# A minibinder against a deazaflavin-dependent oxidoreductase

The starting design is an 89-residue minibinder that lays a four-stranded sheet and a helix against a nitroreductase-family, deazaflavin-dependent oxidoreductase from *Pseudonocardia thermophila*. The sheet covers target Ala10, Val13, Trp16, Val25 and Phe30, while the helix meets target Ala115 and Leu118. All structures and binding effects here come from computer prediction, not experiment.

Target: MRARPVLSAATRVVLWLYEHGLGGVLGRRFLLLHHTGRRSGRAYTTPLEIVGRTVSGAPIVVAGFGDADWLRNLTAGGPAAATVGRRRTPVAARRLGIPEAADALAAYERRHGPAAPLVRRLLSALLGWRYRGGAADRLRAAEQLPMVALEPG

Starting design: MDFKNFDFLMLELEGGMAFLAVRIGDKVIFVAADEKGKITPLTLPIENFKKVFDKLFELLDESENGKLTKEDFDEVMKFAKEQAEKAQQ

Computed backbone of the complex, before any changes:
């Protein structure tokens, strides 16, 4: 049995906005994932950053380095839904292949505009090597970062 | 550099601190979490937020390995509050 991870400060800020009715400020940059504990049956809500979208429009999120309780819950087949803006939709997880994940990273960097250099520094820290944002770097990063589409389902 | 294209920034600091900035129209919602979990939201016109962003970038450039201290966090918050007050005048 794994202990639940301690929430990051950034995650606490995002949850605070949702709790105070200000989730609309986040627009389509975050979603709330509603999932069911595979052992407990308890309902959980996890905020996740939308790092991109599939060609069909499904949000893409990062599962971290393989310790995402929400992904294990979805894989176990329990009920799950995602709220984007005000719309709640049932979802299932699909793991992205490397080319699709690399394209999502490219779009994510572009979305940050003048903040992109800071984002690349944060990605470098997460990845453990100097990420400069070229095509080769994106492919290498995509191998390390499990990315998941939340498709209707 | 054309700051009018600013959209979004999320920065987590050591010690359980974070900044989040989100562009809404001609304004930025700037939200901070301190080391004790206290959340402070500010709303700034984008021109006032650019000054906060430049200050944050300067501190990051001067930092050791990109590690902002509690003192840096407090300095950014003090400056951001000053910019919010100036925007009210």
């Amino acid at each position: 049995m794994r202990a639940r991870p301690v929430l990051s400060a950034a995650t606490r800020v995002v949850l605070w906005l949702y709790e105070h009715g200000l989730g609309g400020v986040l627009g389509r940059r975050f979603l709330l994932l509603h999932h069911t504990g595979r052992r407990s049956g308890r309902a959980y809500t996890t905020p996740l950053e939308i790092v991109g979208r599939t060609v069909s429009g499904a949000p893409i999120v990062v599962a971290g380095f393989g310790d995402a309780d929400w992904l294990r819950n979805l894989t176990a087949g329990g009920p799950a839904a995602a709220t984007v803006g005000r719309r709640r939709t049932p979802v299932a997880a699909r793991r992205l292949g490397i080319p699709e994940a690399a394209d999502a990273l490219a779009a994510y960097e572009r979305r940050h505009g003048p903040a992109a250099p800071l984002v690349r520094r944060l990605l470098s820290a997460l990845l453990g090597w100097r990420y400069r944002g070229g095509a080769a770097d994106r492919l290498r990063a995509a191998e390390q970062l499990p990315m998941v589409a939340l498709e209707p389902g | 550099m054309d700051f009018k294209n600013f959209d979004f920034l999320m920065l987590e600091l050591e010690g359980g601190m974070a900044f989040l900035a989100v562009r809404i129209g001609d304004k930025v919602i700037f939200v901070a979490a301190d080391e004790k979990g206290k959340i402070t939201p500010l709303t700034l016109p984008i021109e006032n937020f650019k000054k906060v962003f430049d200050k944050l970038f300067e501190l990051l450039d001067e930092s050791e390995n990109g590690k902002l201290t509690k003192e840096d966090f407090d300095e950014v918050m003090k400056f951001a509050k000053e910019q919010a007050e100036k925007a009210q005048q």

Each design adds binder mutations to the working design, the best so far, and is compared with it.

## The first strand and its turn

Problem 1. Binder Gly16, in a loop, hydrogen-bonds through its backbone to target Arg12. What does glycine 16 to aspartate do?

Solution. This design is predicted to bind better and becomes the working design. Asp16 touches target Ser8, hydrogen-bonds to the Ala9 backbone and forms a salt bridge with Arg12. A short polar side chain probably finds partners that glycine cannot reach.

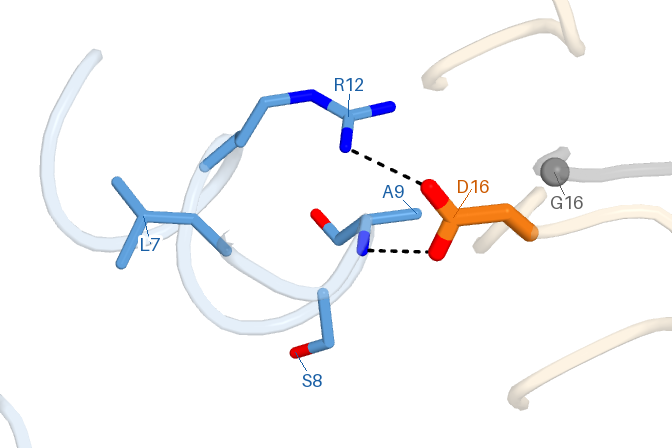
Glycine 16 to aspartate beside target Leu7, Ser8, Ala9 and Arg12, with the old side chain gray, the new orange and the target blue. In every panel, a dashed line is a polar contact in that particular model; the discussion ignores those that don't recur across predictions.

Problem 2. Binder Leu11, on the first strand, rests against target Leu122. How does leucine 11 to tryptophan fare?

Solution. It underperforms badly in silico and is dropped. The model cannot place the binder with confidence, perhaps because the large ring lacks room.

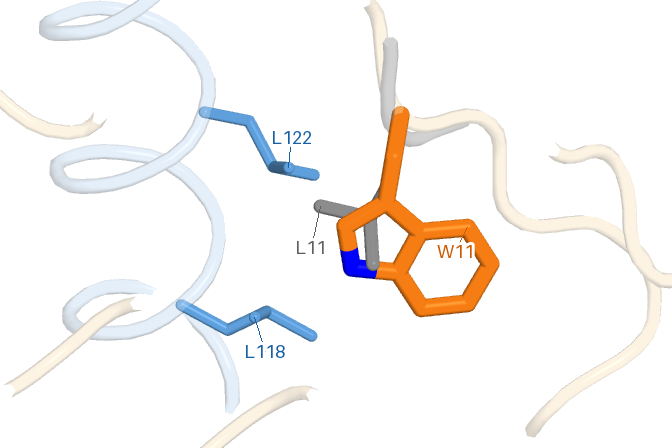
Leucine 11 to tryptophan, with target Leu118 and Leu122.

## The amino terminus and first helix

Problem 3. Binder Asp2, in the opening loop, grazes target Pro114. Does aspartate 2 to glutamate matter?

Solution. Predicted binding is essentially unchanged, so Asp2 stays. Glutamate keeps the same charge and the same marginal contact.

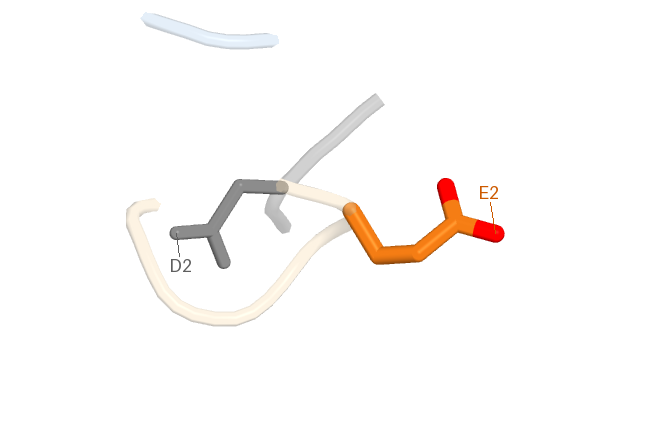
Aspartate 2 to glutamate, with no target residue close enough to draw.

Problem 4. Binder Phe57, on the first helix, lies against target Pro117 and Leu118. What follows from phenylalanine 57 to glutamine?

Solution. The predicted effect is neutral, and Phe57 remains. Gln57 only brushes target Leu118, suggesting that the ring's contacts are dispensable.

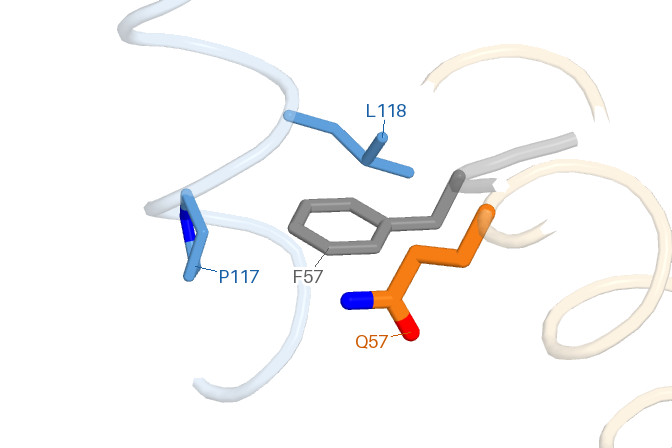
Phenylalanine 57 to glutamine, with target Pro117 and Leu118.

Problem 5. Binder Leu56, on the same helix, only skims target Leu118. What about leucine 56 to alanine?

Solution. The design is far less likely to bind, by the model, and is discarded. Ala56 has no lasting target contact, while binder Met1 and Phe3 leave target Pro114 and binder Phe6 leaves Ala115. Leucine may brace the surrounding binder surface.

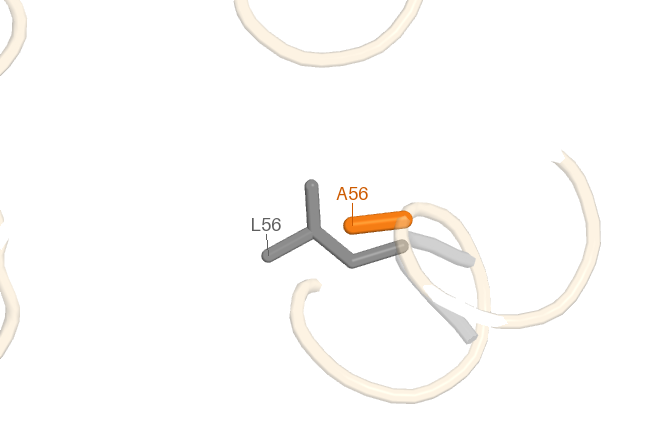
Leucine 56 to alanine, with the old binder laid onto the new pose and no target residue near enough to draw.

## The connecting loops

Problem 6. Binder Asp16 engages target Ser8, Ala9 and Arg12. What happens when the charge is removed by aspartate 16 to asparagine?

Solution. The two perform alike in silico, and Asp16 stays. Asn16 hydrogen-bonds to the backbone of target Leu7 and Ala9, and through its own backbone to Arg12. Polar contacts apparently suffice without the salt bridge.

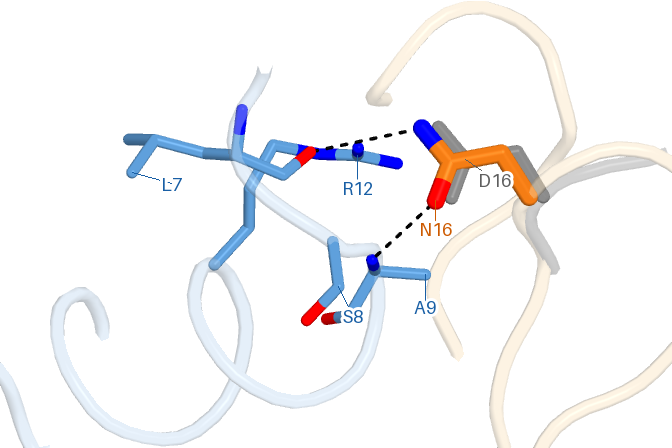
Aspartate 16 to asparagine, with target Leu7, Ser8, Ala9 and Arg12.

Problem 7. In the binder's loops, Gly15 has no regular target partner and Gly66 grazes target Leu122 and Ala125; second-strand Ile24 contacts target Val25. What comes of combining glycine 15 to asparagine, isoleucine 24 to asparagine and glycine 66 to aspartate?

Solution. The predicted effect is positive, and all three enter the working design. Asn15 remains free and Asn24 still meets target Val25. Asp66 forms a salt bridge with target Arg121, and binder Asp7 gains one with Arg111. Charge pairing plausibly helps, but no single mutation can be credited.

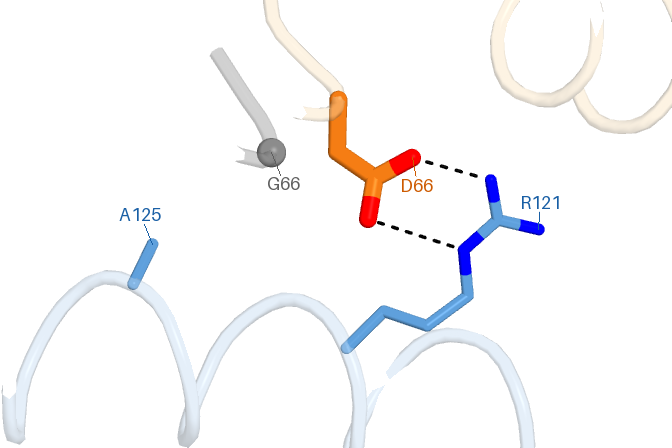
Glycine 66 to aspartate, with target Arg121 and Ala125.

## The sheet and its flanks

Problem 8. Binder Met10, on the first strand, sits against target Ala10 and Phe30. How does methionine 10 to tyrosine compare?

Solution. It is predicted to bind worse, so Met10 stays. Tyrosine keeps both partners, but binder Phe6 loses target Ala115 and binder Glu12 loses target Ala10. The rigid ring may fit less easily than flexible methionine.

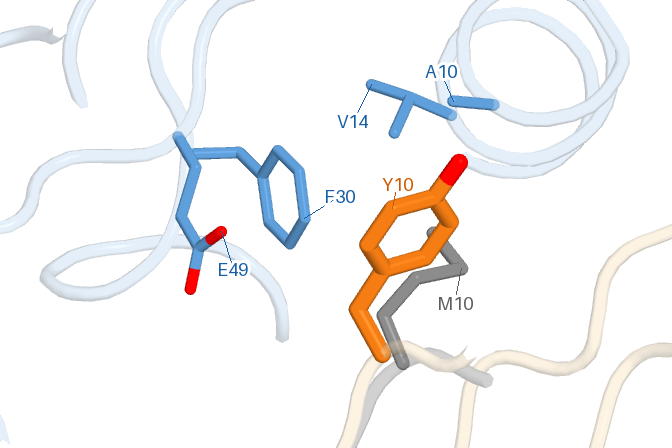
Methionine 10 to tyrosine, with target Ala10, Val14, Phe30 and Glu49.

Problem 9. Binder Leu11 still contacts target Leu122. What does leucine 11 to glycine do?

Solution. This design outperforms the working design in silico and replaces it. Gly11 hardly reaches target Leu122, but binder Leu9 now does, and binder Leu56 settles against target Leu118. Together with the tryptophan result, this suggests that bulk at position 11 hinders its neighbours' fit.

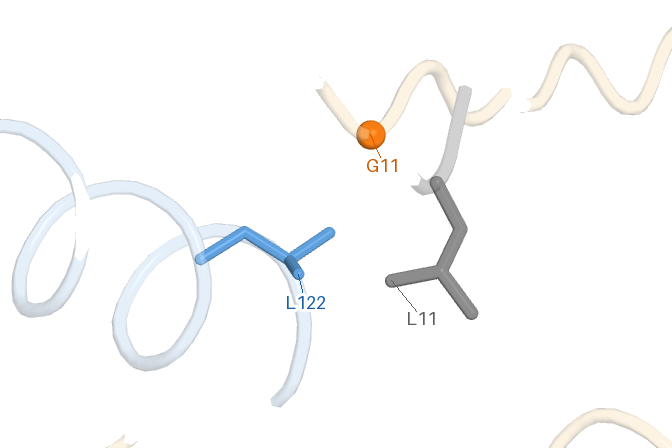
Leucine 11 to glycine, with target Leu122.

Problem 10. Binder Phe6, in the opening loop, contacts target Ala115; Met10 meets target Ala10 and Phe30; second-helix Lys70 has no steady partner. What results from phenylalanine 6 to tryptophan, methionine 10 to tyrosine and lysine 70 to glutamine?

Solution. The predicted effect is strongly negative, and none is kept. Trp6 only skims target His112 and Ala115, Tyr10 adds target Glu49, and Gln70 stays clear. Tyr10 is suspect from its earlier showing, though the blame cannot be apportioned.

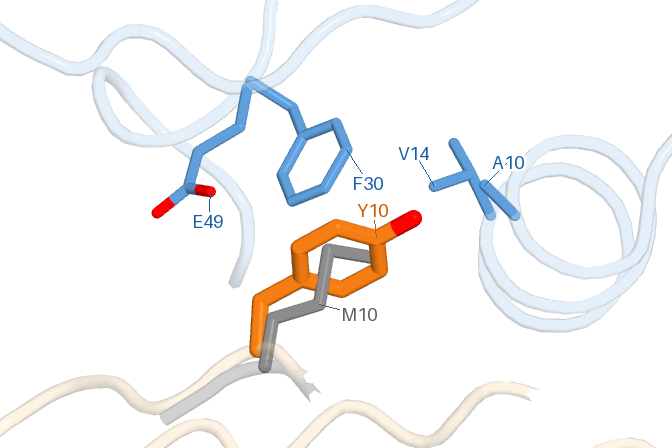
Methionine 10 to tyrosine, with target Ala10, Val14, Phe30 and Glu49.

Problem 11. On the binder's fourth strand, Ile39 touches target Val13 and Trp16, and Pro41 touches Trp16; first-helix Phe53 covers target Ala115 and Leu118. How do isoleucine 39 to tyrosine, proline 41 to leucine and phenylalanine 53 to serine fare together?

Solution. By the model, binding becomes less likely, and the set is dropped. Tyr39 and Leu41 retain their partners, whereas Ser53 merely brushes target Leu118. Lost hydrophobic cover is one possible cause, untested alone.

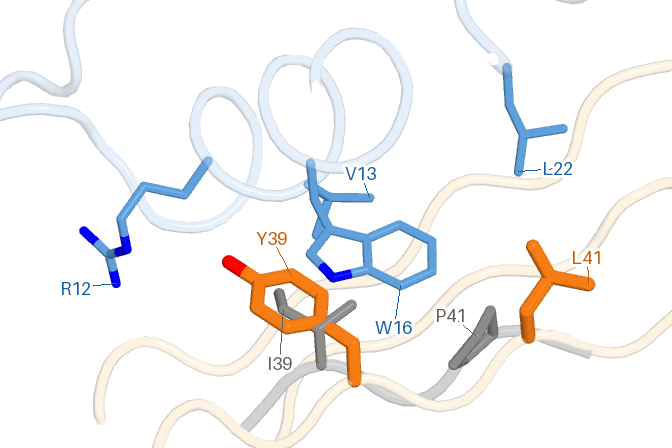
Isoleucine 39 to tyrosine and proline 41 to leucine, with target Arg12, Val13, Trp16 and Leu22.

Problem 12. Binder Phe6 rests on target Ala115. What does phenylalanine 6 to tryptophan do by itself?

Solution. The design underperforms in silico, so Phe6 stays. Trp6 still reaches target Ala115, but binder Phe3 loses Pro114. The larger ring may disturb the opening loop.

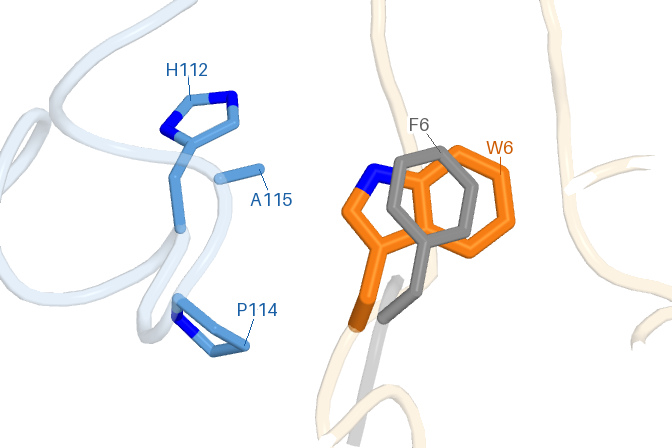
Phenylalanine 6 to tryptophan, with target His112, Pro114 and Ala115.

## Around the rim

Problem 13. Binder Met17, on the second strand, grazes target Ala9. What is the effect of methionine 17 to leucine?

Solution. The prediction hardly moves, and Met17 remains. Leucine makes equally faint contact, which probably explains the tolerance.

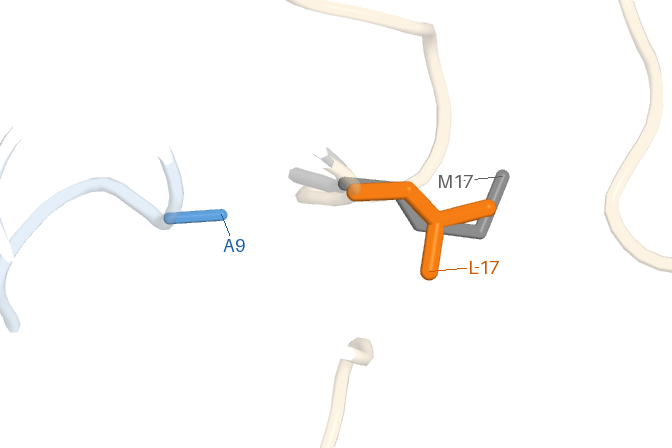
Methionine 17 to leucine, with target Ala9.

Problem 14. Binder Glu12, on the first strand, contacts target Ala10; second-strand Arg23 skims target Val25 and Arg29; Leu56 meets target Leu118. What follows from glutamate 12 to asparagine, arginine 23 to lysine and leucine 56 to glutamine?

Solution. The combination is predicted to bind much worse and is discarded. Asn12 loses steady contact, Lys23 only brushes target Arg29, and Gln56 scarcely reaches Leu118. Losing Leu56 may again be costly, though the other mutations could contribute.

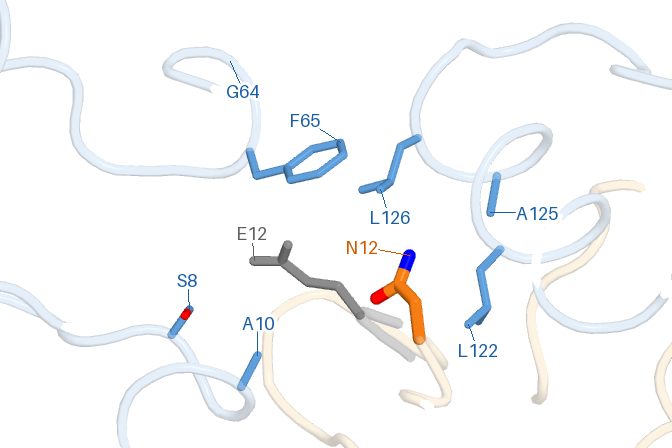
Glutamate 12 to asparagine, with target Ser8, Ala10, Gly64, Phe65, Leu122, Ala125 and Leu126.

Problem 15. Binder Asn65, in a loop, lightly touches target Ala125. Does asparagine 65 to aspartate change anything?

Solution. The predicted effect is negligible, so Asn65 stays. Asp65 keeps that light touch and finds no charged partner.

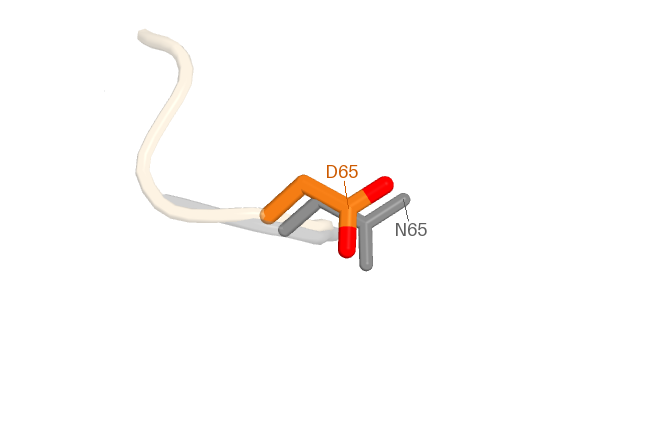
Asparagine 65 to aspartate, with no target residue close enough to draw.

## The whole interface

The best is design 9, carrying Gly11, Asn15, Asp16, Asn24 and Asp66. It is predicted to bind far better than the start, with a confidently modelled interface.

Final design: MDFKNFDFLMGELENDMAFLAVRNGDKVIFVAADEKGKITPLTLPIENFKKVFDKLFELLDESENDKLTKEDFDEVMKFAKEQAEKAQQ

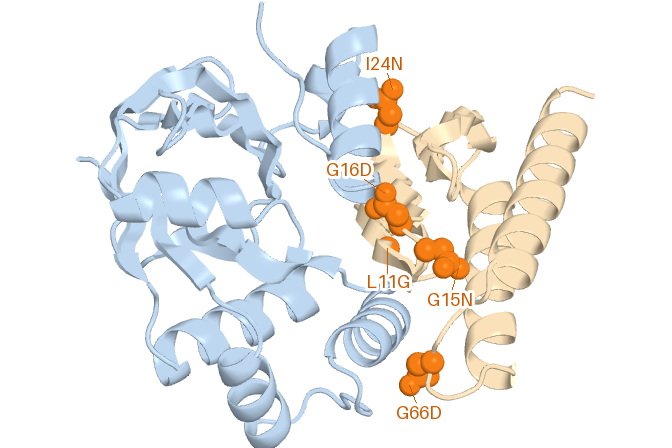
The final complex, with the target pale blue, the binder pale orange and side chains that differ from the start as orange spheres.

The predictions favor a broad hydrophobic face. Binder Met10, Leu20, Val31 and Ile39 cover target Ala10, Val13, Trp16 and Phe30, while binder Leu9, Phe53 and Leu56 gather around target Leu118. At the edges they favor a short polar residue at binder position 16, near target Arg12. The best design also pairs binder Asp7 with target Arg29, and binder Asp61 and Asp66 with target Arg121, though these pairs are not tested individually.

Binder positions 2, 17, 57 and 65 tolerate the substitutions tried. The predictions favor glycine at position 11, methionine at 10, phenylalanine at 6 and leucine at 56, and they argue against tryptophan at 6 or 11, tyrosine at 10, and trimming Leu56 to alanine.